Student: The target is a PDZ domain-containing protein from Pseudonocardiaceae: MTSLEQPRPARSASTAPQGSVQQVAEKVLPSVVQLQLVTARGAGEGSGIVLSSDGYILTNNHVVDGGGQRGQLTALFHDNRSASVRVVGTDPSSDLAVVKADITGLTPVGLGRSDDLPVGAPVVAIGSPFGLSGTVTSGIISAKDRPVRAGGESGSEDTVLNALQTDAAINPGNSGGPLVDMDGNVVGINSAIYSPGSGQQQAGSVGLGFAIPIDQARRIATELKDTGSATQTTLGVRISNAQQPGAQVRDVTAGGPAQQAGVQSGDVITKIDDRAIVDSDSLVAAVRSHSPGDRVRISITGTGGDRTVDATLTGQKG

The starting design is a 63-residue minibinder: MDLGMSYDPNASLEERFRVAQAFLKEFARRAGLKLVKGIVVLTAEQQEELYRAWQEWKRRNPR

Predicted complex (target, then binder):
């Protein structure tokens, strides 16, 4: 006999919510900075996160990019100090930059992990567009491994992000700031990205926000801090969209991973490991989600039928 | 929204933030939102409204 009666879950005195949105924001906001760039063409602003107590800050490339113009970049910190900052390194392809202020006593952010972050995980987006008064939105991770184009034409490798997608509102004010889990650890860097070729939609107004996964951002930030430039993971192909789902190989770089694996011009790549490749941007995003040295299995549709090959991805300095 | 203030993009960073903080405080008050320990939690719609209202206010209140 099946009964519809079920025991009520036991109520523990220690089950009071610890991860409320307000409490998470209070923990993280001391590590969030506002950045302003002033150039001859005008002023831009965004948010950033403190990486070290001695003044290293992670933000988006577009927050610090003056379009070739000299500019004044200034940070306002949670403790009311302000400082000019210098650019240590940028990576336009990931939309990341590391900057440095000559300041001490800052509170570094806690870094989490993004590879193990499940779809549906609750998250909080934090920005400081008003200095000490932070604006905070919340949502969930609604997708992972979402290819997002921030510029250029389809098939180009300009700025294609392998993004976390969230319904937390992301806009220019919190761009460069943290997307955190309910423990206050950073899982992504907010980035307001839509392809410019199809008309603009603000991500917050349609429930689509994007962030750079922290596992990728950590690797890139470390390279930028240590060397001034970042390595882009590459497969060594030039691609275009196929008439069917997939990325069509136009050219194969001599000596590169694709050539070594036996990929040929005219092949259509349809999967990387378990990840479906539906167009050129999805291939770029999939490759960039990997580190140099990773082995991947590539599924191909070609003239002689379907096949798989193994490739070891490599790095290319940007 | 009338704050009795103006926004000067060439002013010091501290002055510009002071004006922005005054705007946020008044926005939260009018919307019935809590600004607690310098934090306001917004829905997506409220964040869009705040951002839009701030850009409009700056344009209408130059120094």
């Amino acid at each position: 006999m099946t009964s519809l009666e079920q025991p009520r879950p036991a109520r523990s005195a220690s089950t009071a919510p610890q991860g409320s949105v307000q409490q998470v924001a209070e923990k993280v906001l001391p590590s969030v900075v506002q950045l302003q760039l002033v150039t001859a063409r005008g002023a831009g602003e965004g948010s950033g996160i403190v990486l070290s107590s001695d003044g290293y800050i992670l933000t988006n490339n577009h927050v610090v990019d003056g379009g070739g113009q000299r500019g004044q970049l200034t940070a306002l910190f949670h403790d009311n100090r302000s400082a000019s900052v210098r650019v240590v390194g940028t990576d336009p392809s990931s939309d990341l930059a590391v900057v440095k202020a000559d300041i001490t006593g800052l509170t570094p952010v806690g870094l989490g992990r993004s590879d193990d972050l499940p779809v549906g995980a609750p998250v909080v987006a934090i920005g400081s567009p008003f200095g000490l008064s932070g604006t905070v939105t919340s949502g969930i991770i609604s997708a992972k491994d979402r290819p997002v184009r921030a510029g250029g034409e389809s098939g180009s490798e300009d700025t294609v992000l392998n993004a976390l997608q969230t319904d937390a509102a992301i806009n220019p004010g919190n761009s460069g700031g943290p997307l955190v889990d309910m423990d206050g650890n950073v899982v992504g860097i907010n980035s307001a990205i839509y392809s410019p070729g199809s008309g603009q939609q603000q991500a917050g107004s349609v429930g689509l926000g994007f962030a750079i996964p922290i596992d990728q951002a950590r690797r890139i930030a470390t390279e930028l801090k240590d060397t001034g430039s970042a390595t882009q993971t590459t497969l060594g192909v030039r691609i275009s969209n196929a008439q069917q789902p997939g990325a069509q190989v136009r050219d194969v770089t001599a000596g590169g991973p694709a050539q070594q694996a036996g990929v040929q011009s005219g092949d259509v790549i349809t999967k990387i490991d378990d990840r479906a490749i539906v167009d050129s941007d999805s291939l770029v995003a999939a490759v960039r989600s990997h580190s140099p040295g990773d082995r991947v299995r590539i599924s191909i549709t070609g003239t002689g039928g379907d096949r798989t090959v193994d490739a070891t991805l490599t790095g290319q300095k940007g | 929204m009338d704050l009795g203030m103006s926004y000067d993009p060439n002013a010091s960073l501290e002055e510009r933030f002071r004006v922005a903080q005054a705007f946020l405080k008044e926005f939260a008050r009018r919307a019935g939102l809590k600004l607690v320990k310098g934090i306001v939690v917004l829905t997506a719609e409220q964040q869009e409204e705040l951002y839009r209202a701030w850009q409009e206010w700056k344009r209408r209140n130059p120094r």

How does it sit?

Tutor: The binder's strand pairs with the target's Gly134 and Val136 through backbone hydrogen bonds. Its first helix lies against the target's Gln34, Gln36 and Leu76, and its second reaches Phe130 and Thr137. All structures and binding changes here come from computer prediction, not lab measurement.

Student: The first mutant combines R16N and K37Y. Binder Arg16, in the first helix, hydrogen-bonds to target Gln36, and loop residue Lys37 forms a salt bridge with target Glu26. Is predicted binding up, down or flat?

Tutor: Flat, so the starting design remains the baseline. Asn16 has no lasting contact, while Tyr37 rests against the target's Gln22, Gln23 and Glu26. The ring's packing may offset the lost polar interactions.

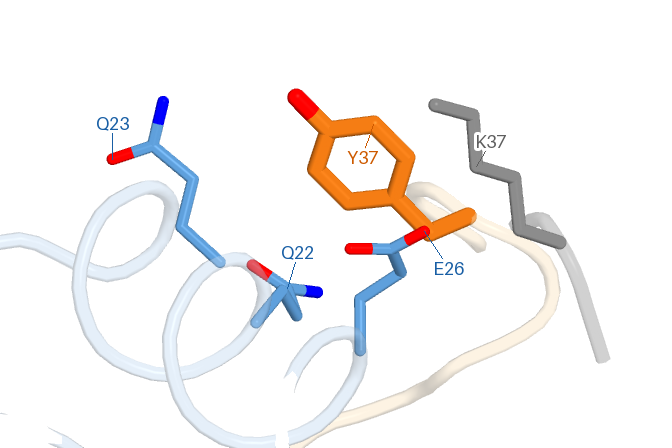
K37Y beside target Gln22, Gln23 and Glu26, with the old side chain gray, the new one orange and target residues blue. Each close-up shows one of several predicted models, with close polar atoms joined by dashes; the discussion ignores those that don't recur across predictions.

Student: Ile39, on the binder's strand, nestles among the target's Gln22, Ala25, Glu26, Leu29 and Val136. Does I39L favour or disfavour binding?

Tutor: It strongly disfavours predicted binding, leaving no reliable docking arrangement. Leucine is the same size but branches farther from the backbone, so it probably fits this patch less well and gives the strand less support.

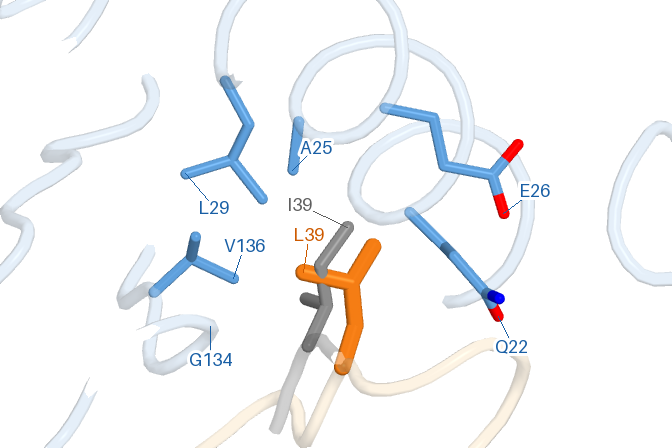
I39L with target Gln22, Ala25, Glu26, Leu29 and Val136.

Student: Gln47, in the binder's second helix, lies against target Thr137. What's the verdict on Q47H?

Tutor: Favourable: stronger predicted binding, and a new baseline. His47 keeps Thr137, adds the target's Ala169, Asn171 and Asn174, and hydrogen-bonds to Asn171. A rigid, polar ring seems suited to packing and bonding against this largely polar loop.

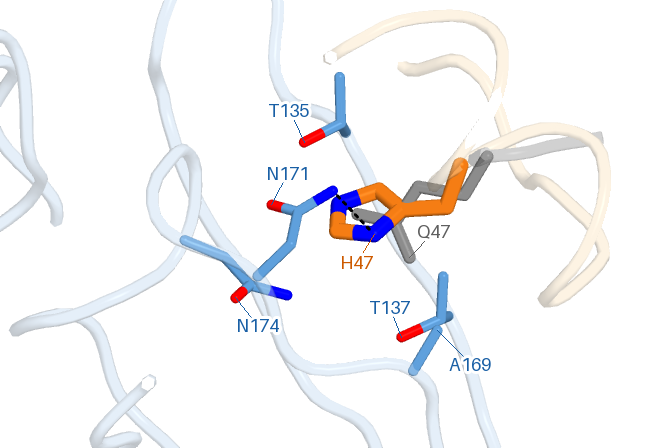
Q47H with target Thr137, Ala169, Asn171 and Asn174.

Student: Binder loop residue Leu35 only grazes target Ser133. Does L35Y weaken or strengthen the association?

Tutor: Neither, in the prediction, so the baseline stays. Tyr35 finds no consistent partner, suggesting that this position is peripheral.

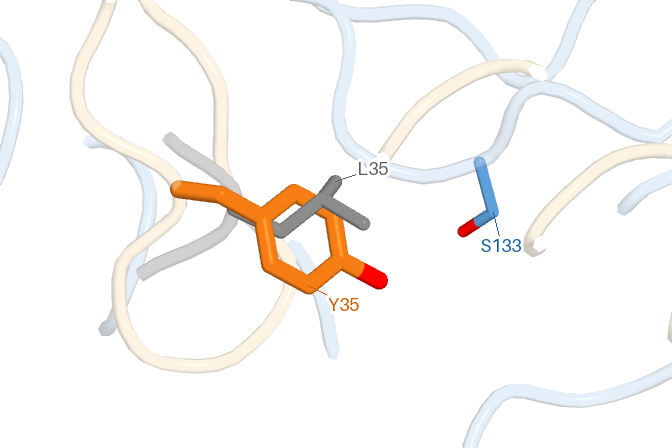
L35Y near target Ser133.

Student: Take K37V with L50I. Binder Lys37 pairs with target Glu26, and Leu50, in the second helix, leans on target Phe130. Do these edits affect binding?

Tutor: They seem to: predicted binding weakens sharply, and the binder cannot be placed with confidence. The earlier Tyr37 mutant tolerated losing the salt bridge, so that alone is an unlikely explanation. Valine may be too short, or isoleucine may suit the helix and Phe130 poorly; the effects cannot be separated.

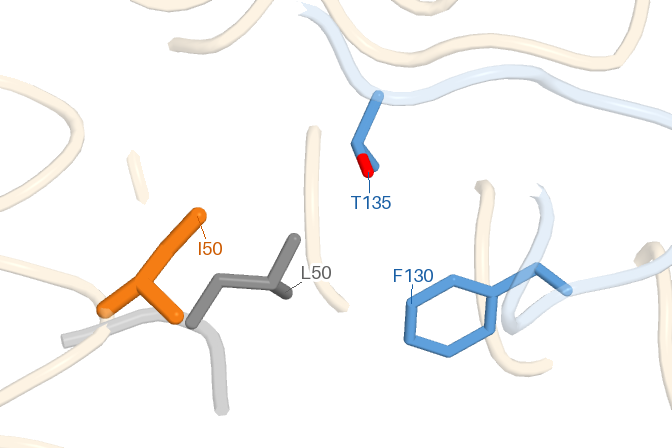
L50I near target Phe130 and Thr135, with the mutant laid onto the earlier design's pose.

Student: Gly38, just before the binder's strand, makes a backbone hydrogen bond with target Gly134. Could you tell me whether G38N improves affinity?

Tutor: Yes, predicted affinity improves, and this becomes the baseline. Asn38 keeps the same bond, while binder Gln21 gains one to the backbone of target Phe130. The local contacts don't explain the gain, though replacing a flexible glycine may steady the loop.

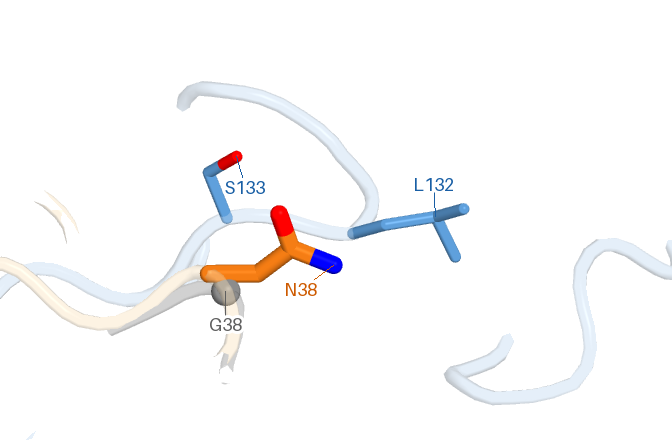
G38N near target Leu132 and Ser133.

Student: Glu48, in the binder's second helix, brushes the target's Ile170 and Asn171. After E48H, is binding up, down or flat?

Tutor: Flat in the prediction, and the baseline holds. His48 touches target Gly204 and hydrogen-bonds to its backbone, but a contact with this probably flexible loop may be worth little.

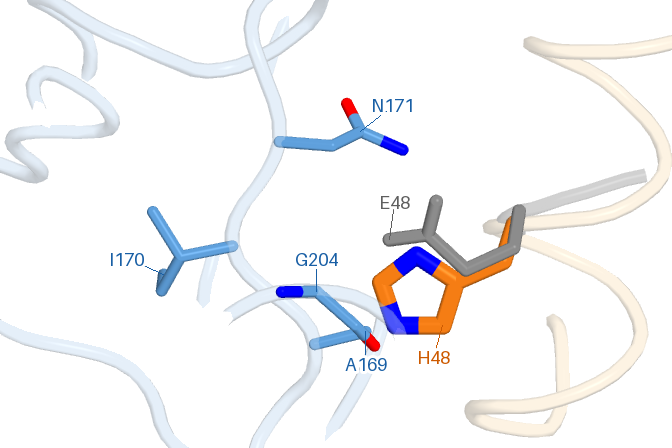
E48H with target Ile170, Asn171 and Gly204.

Student: Farther along that helix, Gln55 just reaches target Glu45. Does Q55F favour or disfavour binding?

Tutor: It disfavours predicted binding. Phe55 makes no stable contact with the target. A hydrophobic ring is probably a poorer neighbour for a carboxylate than an amide that can donate hydrogen bonds.

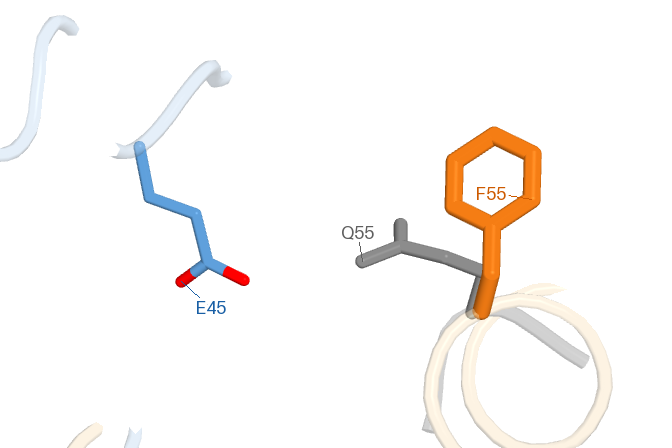
Q55F near target Glu45.

Student: Now V40H with H47T. Binder Val40 pairs its backbone with the target's Gly134 and Val136 and rests on Thr135. Binder His47 contacts the target's Thr137, Ala169 and Asn171, hydrogen-bonding to the last. What's the verdict?

Tutor: Very unfavourable: much weaker predicted binding, with no dependable placement. Histidine may disturb the paired strands, and threonine is probably too short to reach Asn171. Either or both could be responsible.

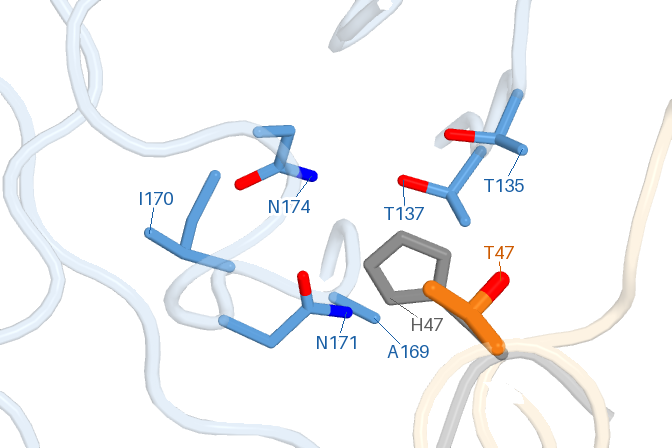
H47T with target Thr137, Ala169, Asn171 and Asn174.

Student: Ala44, early in the binder's second helix, skims target Ala169. Does A44E weaken or strengthen the association?

Tutor: The prediction is that it weakens it. Glu44 packs against Ala169 and hydrogen-bonds to the backbone of target Gly207, but binder Val41 loses contact with target Val136. The larger, charged side chain may be costly to bury or may nudge the strand aside.

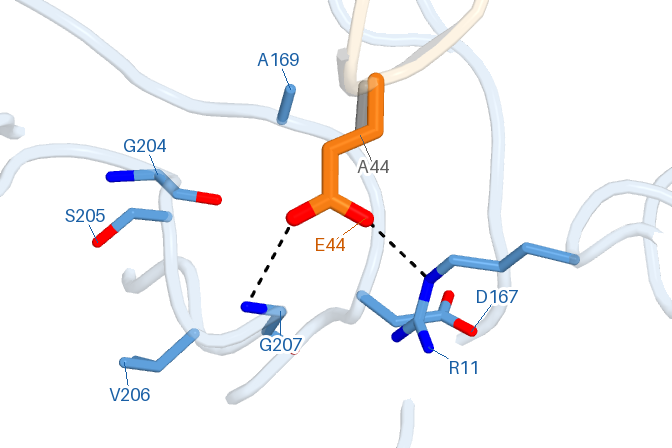
A44E with target Asp167, Ala169 and Gly207.

Student: Consider L24G with L42M. Leu24, in the binder's first helix, touches target Phe130. Leu42, on its strand, sits against target Thr135 and shares a backbone hydrogen bond with Val136. Is binding affected?

Tutor: It seems so: predicted binding falls steeply, and no convincing complex emerges. Glycine removes a hydrophobic contact and tends to destabilise helices, while flexible methionine may pack less firmly. Neither edit can be singled out.

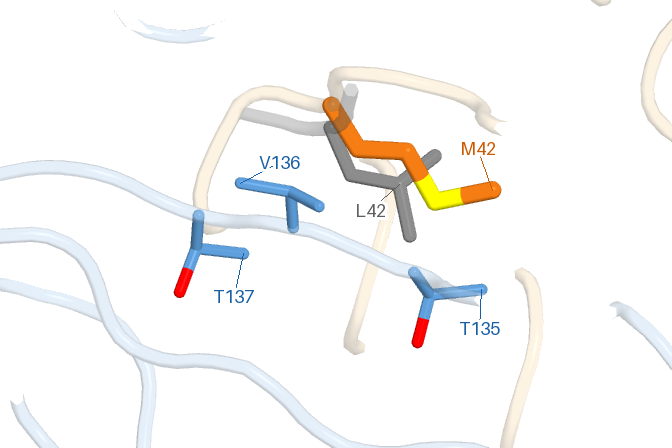
L42M with target Thr135, Val136 and Thr137.

Student: Val41, on the binder's strand, contacts the target's Val21 and Val136. Would V41I improve affinity?

Tutor: Yes, modelled affinity improves, giving a new baseline. Ile41 keeps those partners and also reaches the target's Gln18 and Gln22. It retains the branching next to the backbone that strands favour, and its extra carbon probably fills space against the target's helix.

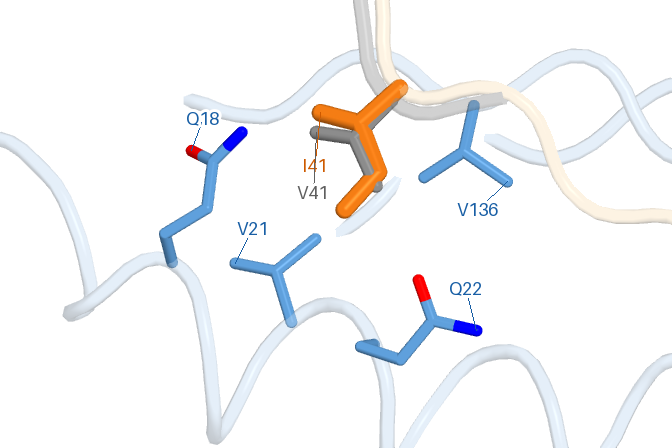
V41I with target Gln18, Val21, Gln22 and Val136.

Student: Binder His47 now lies against the target's Thr137, Ala169, Asn171 and Asn174, hydrogen-bonding to Asn171. With H47Q, is binding up, down or flat?

Tutor: Far down in the prediction, so histidine stays. Gln47 still touches the first three but loses Asn174 and the hydrogen bonding. Binder Tyr51 also leaves target Asn171, and binder Lys58 loses its salt bridge with target Glu45. Together with the earlier Q47H result, this suggests that histidine anchors the whole second helix.

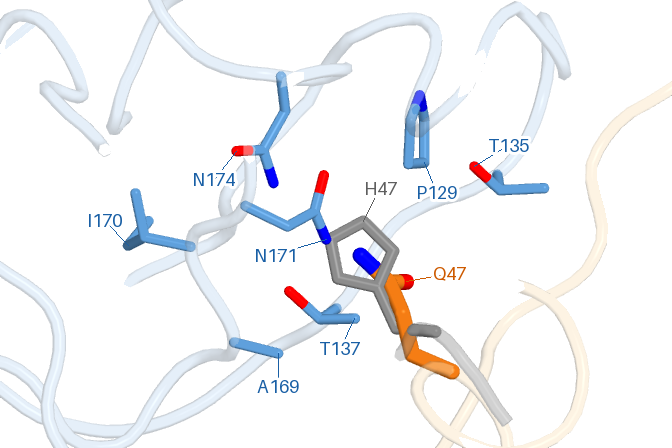
H47Q with target Thr137, Ala169, Asn171 and Asn174.

Student: In this baseline, binder Glu48 is only lightly in contact with the target's Asn171 and Ser205. Does E48H favour or disfavour binding here?

Tutor: It does neither in the prediction, and Glu48 stays. His48 merely grazes Asn171, without the earlier bond to Gly204. That fits a position at the rim of the interface.

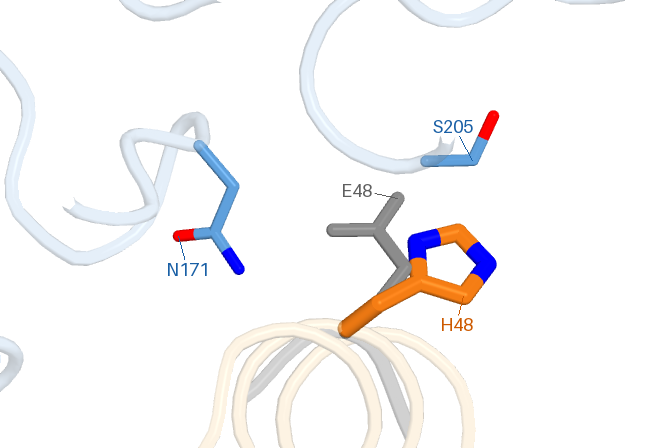
E48H near target Asn171 and Ser205.

Student: Binder Leu50 rests on target Phe130. What's the verdict on L50A alone?

Tutor: Unfavourable: weaker predicted binding. Ala50 hardly reaches Phe130, and binder Leu13 and Ile41 lose contact with the target's Thr74 and Gln18, respectively. Leucine probably supplies hydrophobic cover for the ring that a methyl group cannot.

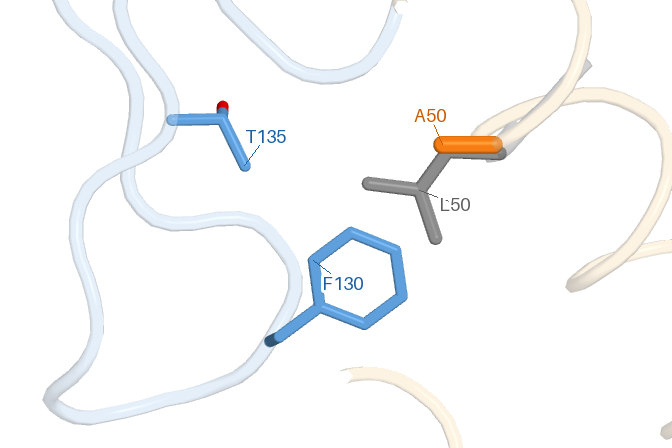
L50A with target Phe130 and Thr135.

Student: L13V and F17Q both fall in the binder's first helix. Leu13 touches the target's Thr74 and Ser82, and Phe17 its Gln34, Gln36 and Leu76. Do they weaken or strengthen the association?

Tutor: They strengthen it in the model, and both enter the baseline. Val13 meets the target's Leu76 and Ser82. Gln17 contacts Leu76 and Gly131 and hydrogen-bonds to the backbone of Phe130, while binder Tyr7 gains a hydrogen bond to target Gln36. Less bulk and an added amide may suit this partly polar surface, but the credit belongs to the pair.

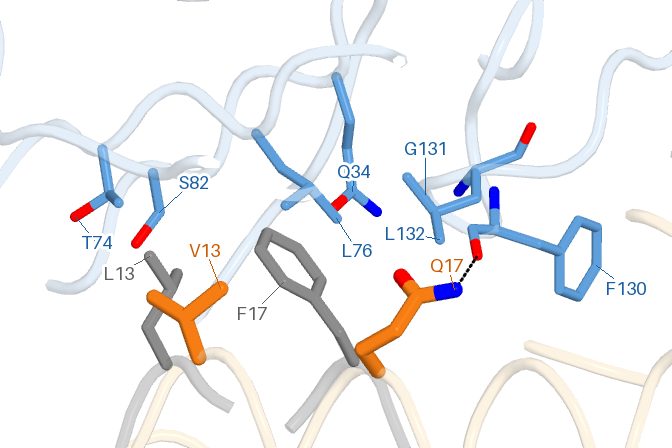
F17Q and L13V with target Gln34, Thr74, Leu76, Ser82, Phe130 and Gly131.

Student: Take Q21W with N38T. Gln21, in the binder's first helix, hydrogen-bonds to target Ser133 and the backbone of Phe130. Binder Asn38 makes its backbone bond with target Gly134. Does this pair affect binding?

Tutor: It seems to: predicted binding drops greatly, and the docking becomes uncertain. Tryptophan may crowd the target's loop and lose glutamine's bonds, while threonine may resist a backbone shape that glycine and asparagine allow. Their shares are unknown.

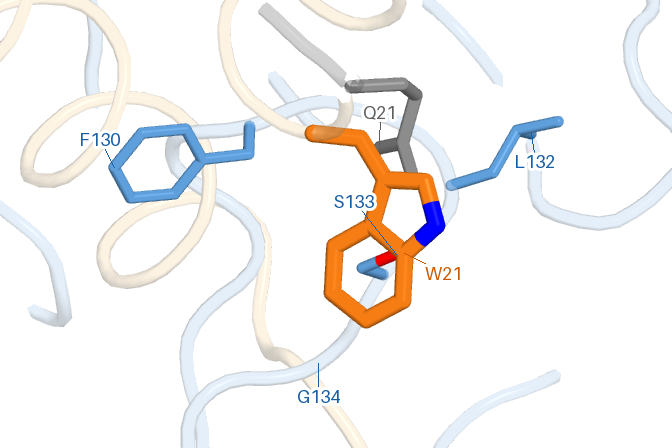
Q21W near target Phe130, Leu132, Ser133 and Gly134, with the mutant laid onto the earlier design's pose.

Student: Which design comes out best overall?

Tutor: The one carrying L13V, F17Q, G38N, V41I and Q47H. Its predicted binding is far better than the starting design's, and its modelled interface is confident.

Its sequence is: MDLGMSYDPNASVEERQRVAQAFLKEFARRAGLKLVKNIVILTAEQHEELYRAWQEWKRRNPR

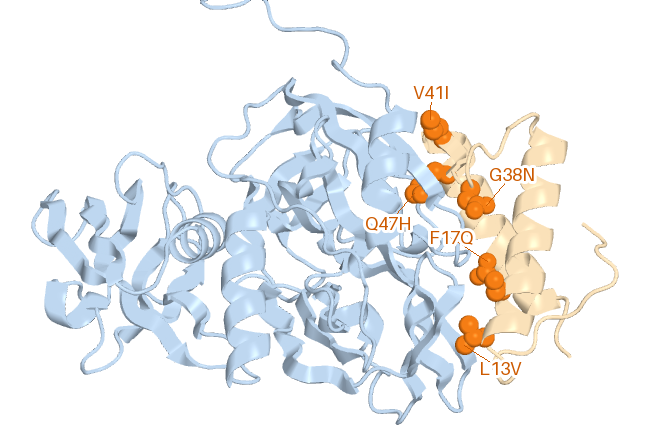
The final complex, with the target pale blue, the binder pale orange and side chains changed from the start as orange spheres.

Student: So what does this target want from a binder?

Tutor: The predictions favour a strand paired with the target's Gly134 and Val136, with isoleucine at binder positions 39 and 41 against the neighbouring helix and asparagine leading in at 38. They favour histidine at 47, bonded to target Asn171, and leucine at 50, which joins binder Leu24 and Trp54 around target Phe130. In the first helix, they favour Val13 with Gln17, and retain Gln21 as a polar partner for the Phe130 loop. Binder positions 35 and 48 appear more permissive.

They argue against leucine at 39, glutamine at 47, alanine at 50, glutamate at 44 and phenylalanine at 55. Binder Leu24, Val40 and Leu42 are safest left alone, as is Gln21, though the evidence for these comes only from paired edits.